The target was an endonuclease domain-containing protein from Gordonia, possibly a single domain of it.

Target sequence: MRRRSFPSEDLTEVRGIPTTALPLTILAAAGELDDGLAIMDRALQTRKVSLHELRAALDRNSGAIGMLHARRLLAAAEDLSESELERKFVRFLRRHRITGWQQQVYVGHRRIDFVWPAERIAVSLHGWAFHHVHDRWEGDQETTNMLVGLGWLPLIFTWKRLEFEPDGVRSELCAAIELRQ

Starting nanobody, with both chains numbered sequentially: QVQLVESGGGVVQPGRSLRLSCAASGSISRIIVMGWYRQAPGKQRELVASIFIRSGGTNYADSVKGRFTISRDNSKNTMYLQMNSLKPEDTAVYYCYAKRVLSPDDPDVNFETYWGQGTQVTVSS

Folding the sequences together gives this model.
Amino acid sequence: MRRRSFPSEDLTEVRGIPTTALPLTILAAAGELDDGLAIMDRALQTRKVSLHELRAALDRNSGAIGMLHARRLLAAAEDLSESELERKFVRFLRRHRITGWQQQVYVGHRRIDFVWPAERIAVSLHGWAFHHVHDRWEGDQETTNMLVGLGWLPLIFTWKRLEFEPDGVRSELCAAIELRQ
Amino acid sequence: QVQLVESGGGVVQPGRSLRLSCAASGSISRIIVMGWYRQAPGKQRELVASIFIRSGGTNYADSVKGRFTISRDNSKNTMYLQMNSLKPEDTAVYYCYAKRVLSPDDPDVNFETYWGQGTQVTVSS
């Protein structure tokens, strides 16, 4: 076991008594409880913490035992990079022998992450937290409306679903492909 | 709904050791961290050590690193603080604490902190 002090940014006061600050406490709960994903998701949805605050607390405490599970959950909650999420989806498609797709294709004036041109299916990949940012949500709605107007079926899958609900993602995608053949 | 009972305090000479125990009972299934605070006369309560329940990760105040060891019996609801090489500045009331996460059905993400009644540790020549 490593012996560590908490960084000052990970401490706060409750009624004058020092305690762990909310971001570190949420990371600890996520690593310690079976419903850790739900706890982290709820804290983000209610804006008690931001992804930036959670990432910063994780980085300050990256060597602590118990943070590896929190790191995996946080990665599921954010898009660490667009290319990493796309590579995860490519591995998923290959694992399930799903073919007919192309990456980074323009449909109308928007570049779409994955498309099935024959079926007119457009898949966009989102990090977990993008639904909590109003500007990004409205942009996604505009893209969805454009795609429907051009006769495409838009699908959105998140890092969270790919990591924790892959069978559901497979079923939805395969059903869409079958329906539009 | 969590009860914490400390034991093991006492009076010792500098350089000697004590072992504190904290037994937890009640609604303990959602406790994520346990540990020890201490409060010396005229001072604020300070965090001494903590341990994450499932992972076993530990944290220590700088003033006790290398002298104190926090541990937990995985088969019991009991936490220990082994205090070696005690110094007069370690004299304080030591409080066991636990943080518990409320039910996931709670509309807010809230944590409750539970405290023991404290046990006196006195280090004097």

All structures and effects on binding described here were computed from modelled interfaces, and none was measured.

## Trial 1: positions 32 and 53

Ile32Arg + Ile53Pro was predicted to impair binding severely, and the starting design remained the running best. In CDR1, the binder's Ile32 had rested against target Ala29, Glu32 and Leu33, while the backbone of Ile53 in CDR2 had hydrogen-bonded to target Glu32. The variant could not be placed reliably, so its contacts were unknown. Arginine may have been too long and polar for a largely nonpolar site, and proline lacks a backbone NH to donate. Either substitution could have been responsible.

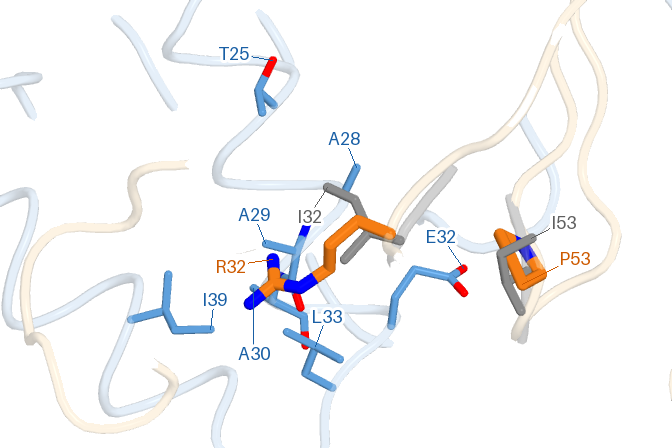
Ile32Arg + Ile53Pro laid onto the earlier pose near target Ala29, Glu32 and Leu33, with old side chains in gray, new ones in orange and target residues in blue. Only one of the repeated predictions is pictured each time, with dashes for its possible hydrogen bonds; only those that persist from model to model count as bonds in the text.

## Trial 2: positions 29 and 54

With Ser29Gly + Arg54Met, predicted affinity was essentially unchanged, and neither substitution was kept. The binder's Ser29 in CDR1 had only grazed target Leu33, and glycine made no lasting contact. In CDR2, methionine gave up arginine's salt bridge to target Asp34 but still lay against target Glu32 and hydrogen-bonded to it through the backbone. The salt bridge therefore seemed dispensable, although small contact shifts elsewhere could have masked a cost.

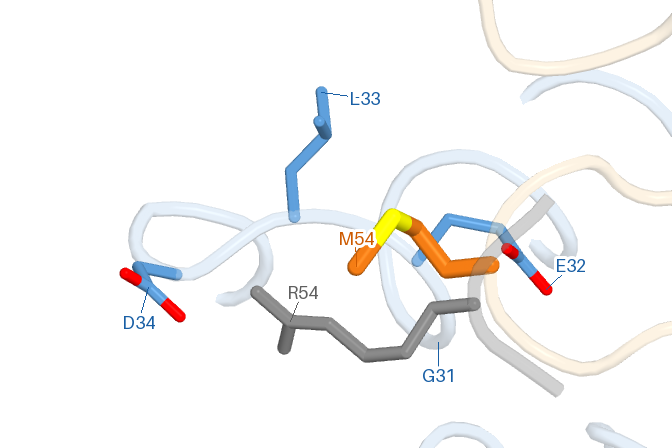
Arg54Met beside target Gly31, Glu32, Leu33 and Asp34.

## Trial 3: position 101

The calculation disfavored Val101Leu, which was dropped. The binder's Val101 in CDR3 had made a hydrophobic contact with target Leu33, whereas the leucine variant yielded no dependable model of the complex. Leucine is also hydrophobic, but it is longer and branches farther from the backbone. The site may have needed valine's compact shape.

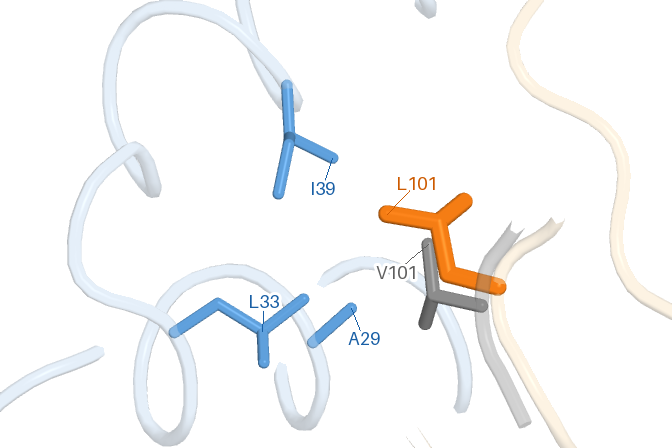
Val101Leu near target Ala29, Leu33 and Ile39.

## Trial 4: position 52

Phe52Trp made the modelled interaction much stronger and became the running best. The binder's Phe52 in CDR2 had leaned on Ala28 in a target helix. Tryptophan kept that contact and also reached Phe6, in a loop near the target's N terminus. The larger ring probably buried more nonpolar surface by spanning the two. The gain came even though binder Lys65 no longer nestled against target Arg4 and Ser5, and binder Lys99 lost a hydrogen bond to target Thr20.

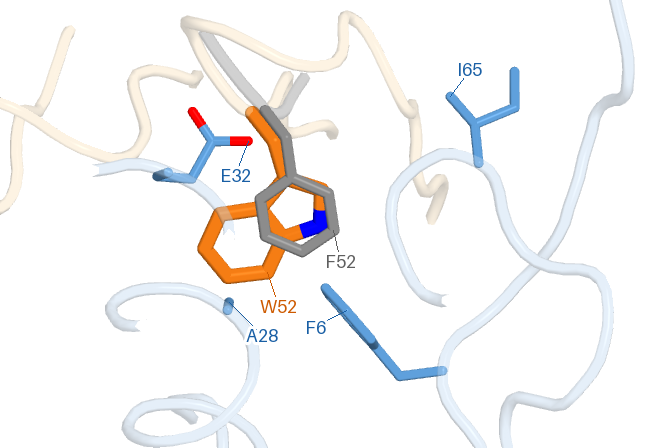
Phe52Trp among target Phe6, Ala28, Glu32 and Ile65.

## Trial 5: positions 33 and 104

Val33Gln + Pro104Leu was predicted to improve binding, and both substitutions joined Trp52 in the running best. In CDR1, the binder's Val33 had made no consistent contact, and glutamine just brushed target Phe6 and Thr20. In CDR3, Pro104 had sat against target Asp35. Leucine instead met Ala38 and Ile39 on a target helix, while keeping the backbone hydrogen bond to target Arg42. Binder Lys99 also regained its bond to target Thr20. Leucine's nonpolar partners offered a plausible explanation, but neither substitution was tested alone.

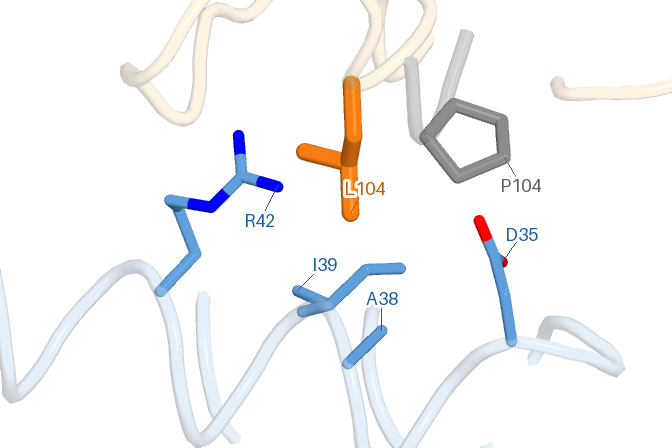
Pro104Leu beside target Asp35, Ala38, Ile39 and Arg42.

## Trial 6: position 32

Predicted affinity was far lower with Ile32Val, and isoleucine was retained. Valine is only one carbon smaller, yet the binder's fit against target Ala29, Glu32 and Leu33 gave way to a complex that could not be modelled with confidence. Together with trial 1, this suggested a site that required isoleucine's particular size and shape, although only this trial isolated the position.

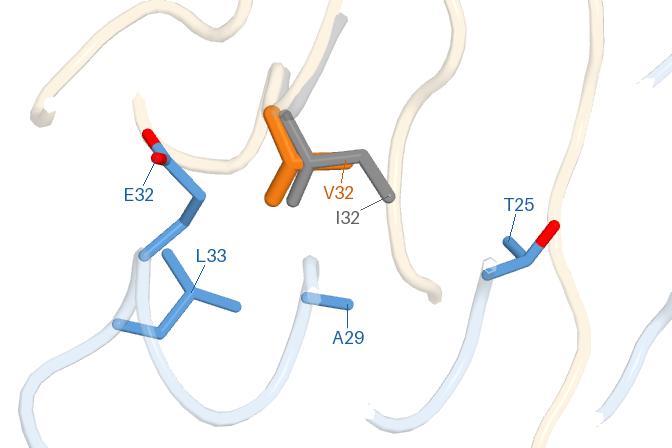
Ile32Val near target Thr25, Ala29, Glu32 and Leu33.

## Trial 7: position 113

Thr113Asp was favored by the calculation and was carried into the running best. Neither threonine nor aspartate at this CDR3 position made sustained contact with the target, so direct contacts did not explain the gain. Elsewhere in the loop, binder Asp108 formed a salt bridge with target Lys48, and binder Val109 left target Ile26. Binder Lys99 exchanged its hydrogen bonds to target Thr19 and Thr20 for packing against target Thr25. The new charge may have acted indirectly by changing how CDR3 settled.

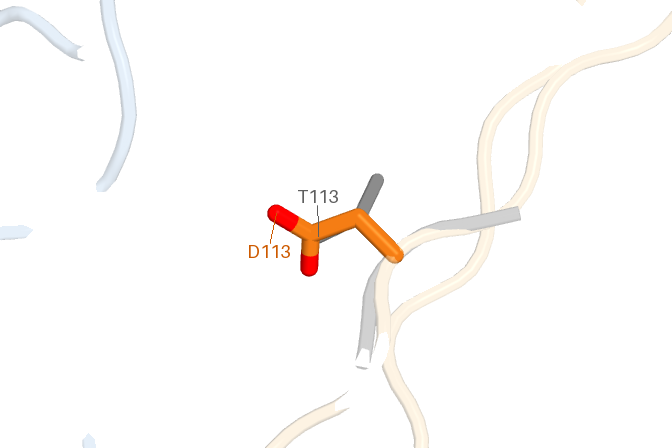
Thr113Asp, with no target residue close enough to be drawn.

## Trial 8: position 107

Pro107Tyr was expected neither to help nor to hurt, so the running best stood. The backbone of the binder's Pro107 in CDR3 had hydrogen-bonded to target Arg42, and tyrosine lay against that arginine instead. Aromatic rings often pair well with arginine, but here the new contact may merely have made up for the lost bond.

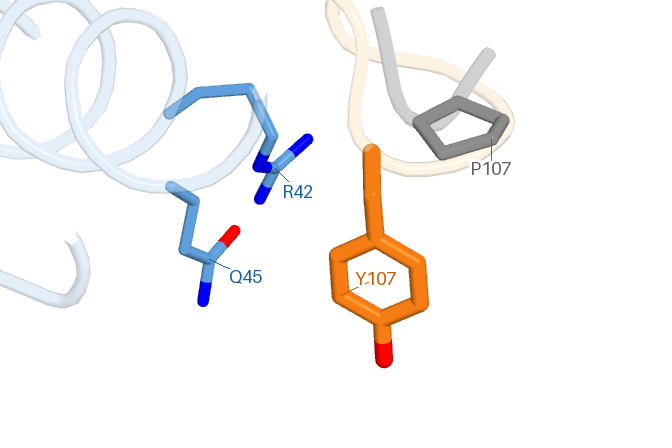
Pro107Tyr beside target Arg42 and Gln45.

## Trial 9: position 99

The modelled interaction became much weaker with Lys99Ala, which was discarded. The binder's Lys99, at the base of CDR3, had lain against target Thr25, and alanine made no steady contact. The salt bridge from binder Asp108 to target Lys48 also disappeared. New contacts, from binder Val101 to target Ile39 and binder Lys65 to target Ser5, did not compensate. Lysine's long side chain may have both filled space at the interface and supported the loop, though the roles of length and charge were not separated.

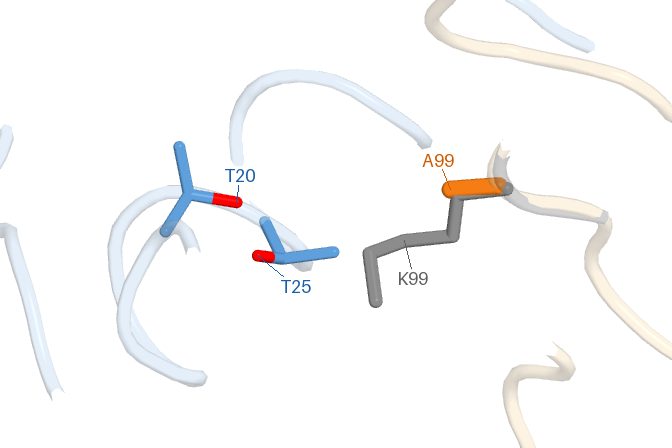
Lys99Ala near target Thr20 and Thr25.

## Trial 10: position 106

Asp106Glu left predicted affinity about where it was and was not adopted. Both residues at this CDR3 position hydrogen-bonded to target Arg42 through the binder's backbone. Lengthening the side chain while keeping its charge would be expected to leave such a bond alone.

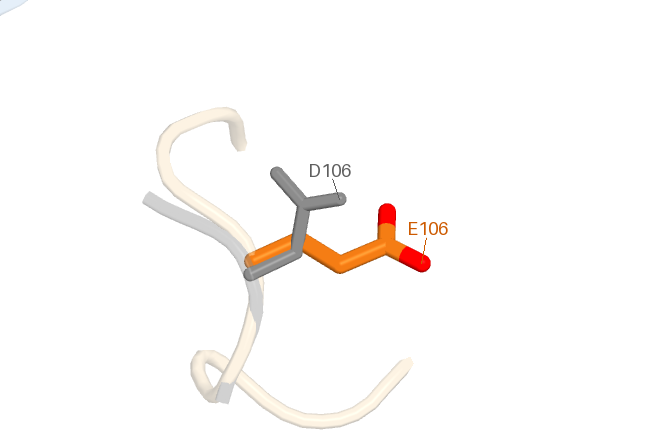
Asp106Glu, with no target residue near enough to appear.

## Trial 11: position 107

The calculation was indifferent to Pro107Val, and proline stayed. Valine lost the backbone hydrogen bond to target Arg42 and only skimmed that residue and target Thr46. With proline, tyrosine and valine all faring alike, this binder position appeared tolerant and its hydrogen bond of modest importance.

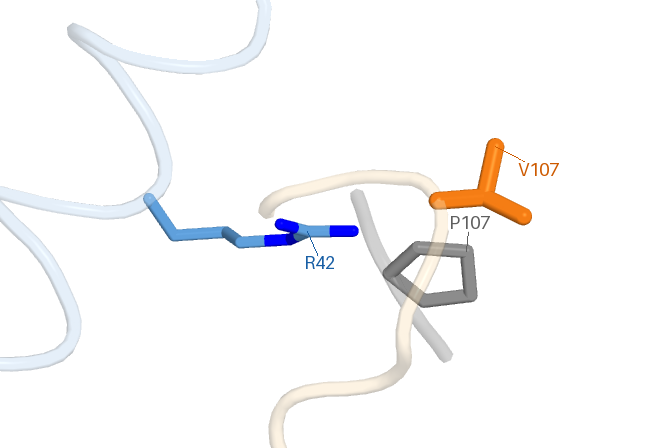
Pro107Val next to target Arg42.

## Trial 12: position 54

Arg54Asn had no appreciable effect on predicted binding and was not kept. The binder lost its salt bridge to target Asp34 and the packing of this side chain against target Glu32. Asparagine preserved the binder's backbone hydrogen bond to Glu32 and added a bond to that target residue's own backbone. Arginine, methionine and asparagine all shared the first of these bonds, suggesting that backbone placement mattered more here than charge.

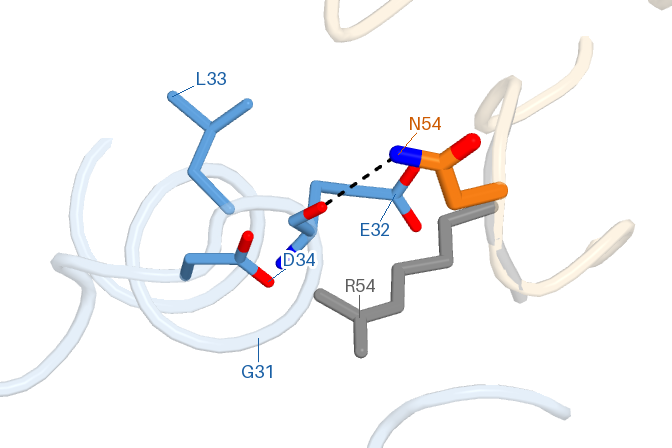
Arg54Asn beside target Gly31, Glu32, Leu33 and Asp34.

## Trial 13: position 57

With Gly57Gln the modelled interaction was about as strong as before, leaving the running best unchanged. The binder's Gly57 in CDR2 had scarcely reached target Ile65. Glutamine hydrogen-bonded to the backbones of target Arg2 and Ile65 and fitted against target Arg4, Ala64 and Ile65. Neighboring binder Thr58 also gained bonds to the target's backbone.

However, binder Trp52 lost target Phe6, binder Lys65 lost its bond to target Ser5, and the salt bridge from binder Asp108 to target Lys48 broke. Gains and losses may have cancelled, a reminder that a new contact can come at the expense of an existing one.

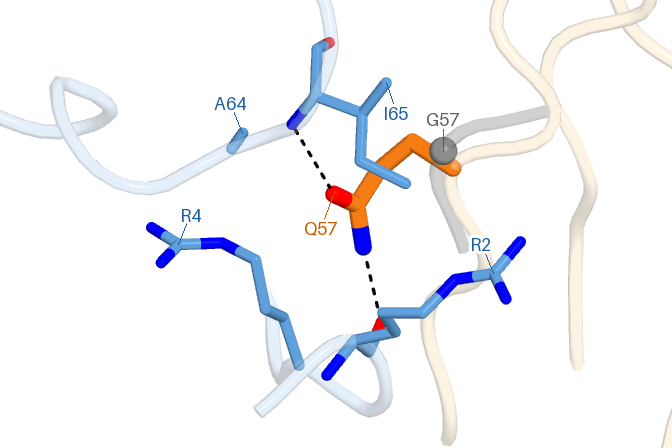
Gly57Gln among target Arg2, Arg4, Ala64 and Ile65.

## Trial 14: position 55

Ser55Ile was expected to hurt binding and was set aside. The binder's Ser55 in CDR2 had hydrogen-bonded to target Glu32 through both its backbone and its hydroxyl. Isoleucine kept the backbone bond and pressed against target Glu32 and Gly66, while binder Tyr37 lost its packing with target Pro18. Replacing a hydroxyl with a bulky nonpolar group probably left the glutamate's carboxylate less well satisfied.

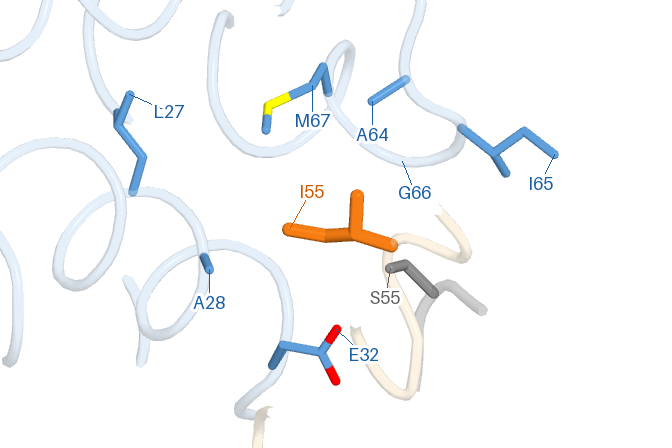
Ser55Ile near target Glu32, Ile65 and Gly66.

## Trial 15: positions 33 and 111

Predicted affinity was lower for Gln33Asn + Phe111Ser, and neither substitution was retained. The shorter asparagine lost glutamine's glancing contacts with target Phe6 and Thr20. In CDR3, the binder's Phe111 had covered Leu22, Thr25 and Ile26 on a target helix, whereas serine only just reached Thr25. Binder Lys99 also lost target Thr25, and the backbones of binder Leu104 and Asp106 lost their bonds to target Arg42. Removing the aromatic ring was the likelier cause, but the paired substitutions left that unproven.

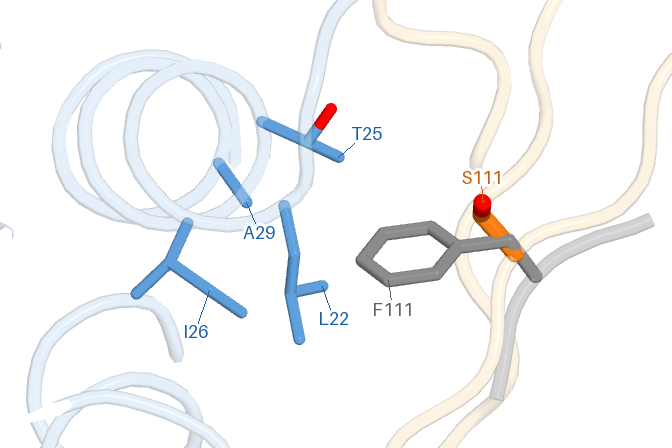
Phe111Ser facing target Leu22, Thr25, Ile26 and Ala29.

## The final design

The best design overall carried Val33Gln + Phe52Trp + Pro104Leu + Thr113Asp. Its interface was modelled with confidence, and its predicted affinity was far higher than that of the starting nanobody.

Final sequence: QVQLVESGGGVVQPGRSLRLSCAASGSISRIIQMGWYRQAPGKQRELVASIWIRSGGTNYADSVKGRFTISRDNSKNTMYLQMNSLKPEDTAVYYCYAKRVLSLDDPDVNFEDYWGQGTQVTVSS

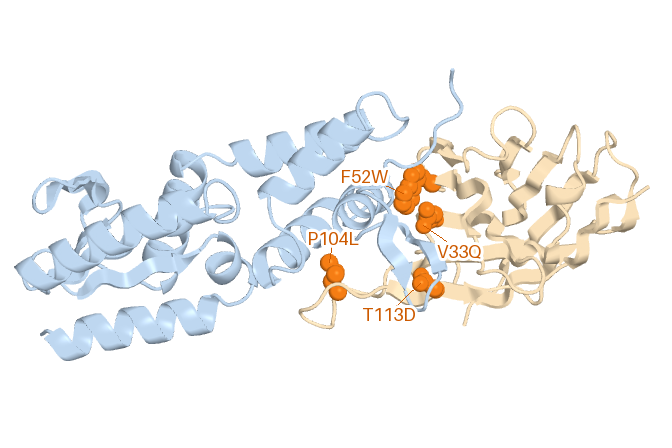
The whole final complex, with the target in pale blue, the binder in pale orange and the side chains that differ from the start as orange spheres.

The predictions favored well-fitted nonpolar side chains over the target surface from Leu22 to Ile39. That meant tryptophan at binder position 52, reaching target Phe6, Thr20 and Ala28, with isoleucine at 32 and valine at 101 against target Leu33. Leucine at 104 and phenylalanine at 111 fitted the same pattern, though their evidence came from paired substitutions, as did that for glutamine at 33.

Among the binder's polar residues, the predictions favored serine at 55 for bonding to target Glu32, the long lysine at 99 against target Thr25, and aspartate at 113, apparently for an indirect effect. Positions 54, 57, 106 and 107 tolerated the substitutions tried without gaining from them. Framework contacts, including binder Tyr37 with target Ile17 and Pro18 and binder Tyr60 with target Arg3 to Ser5, persisted but were never tested by substitution.

The changes to avoid, according to the calculation, were shrinking Ile32, enlarging Val101, truncating Lys99 and putting a bulky hydrophobic residue at 55, along with the pairs Ile32Arg + Ile53Pro and Gln33Asn + Phe111Ser.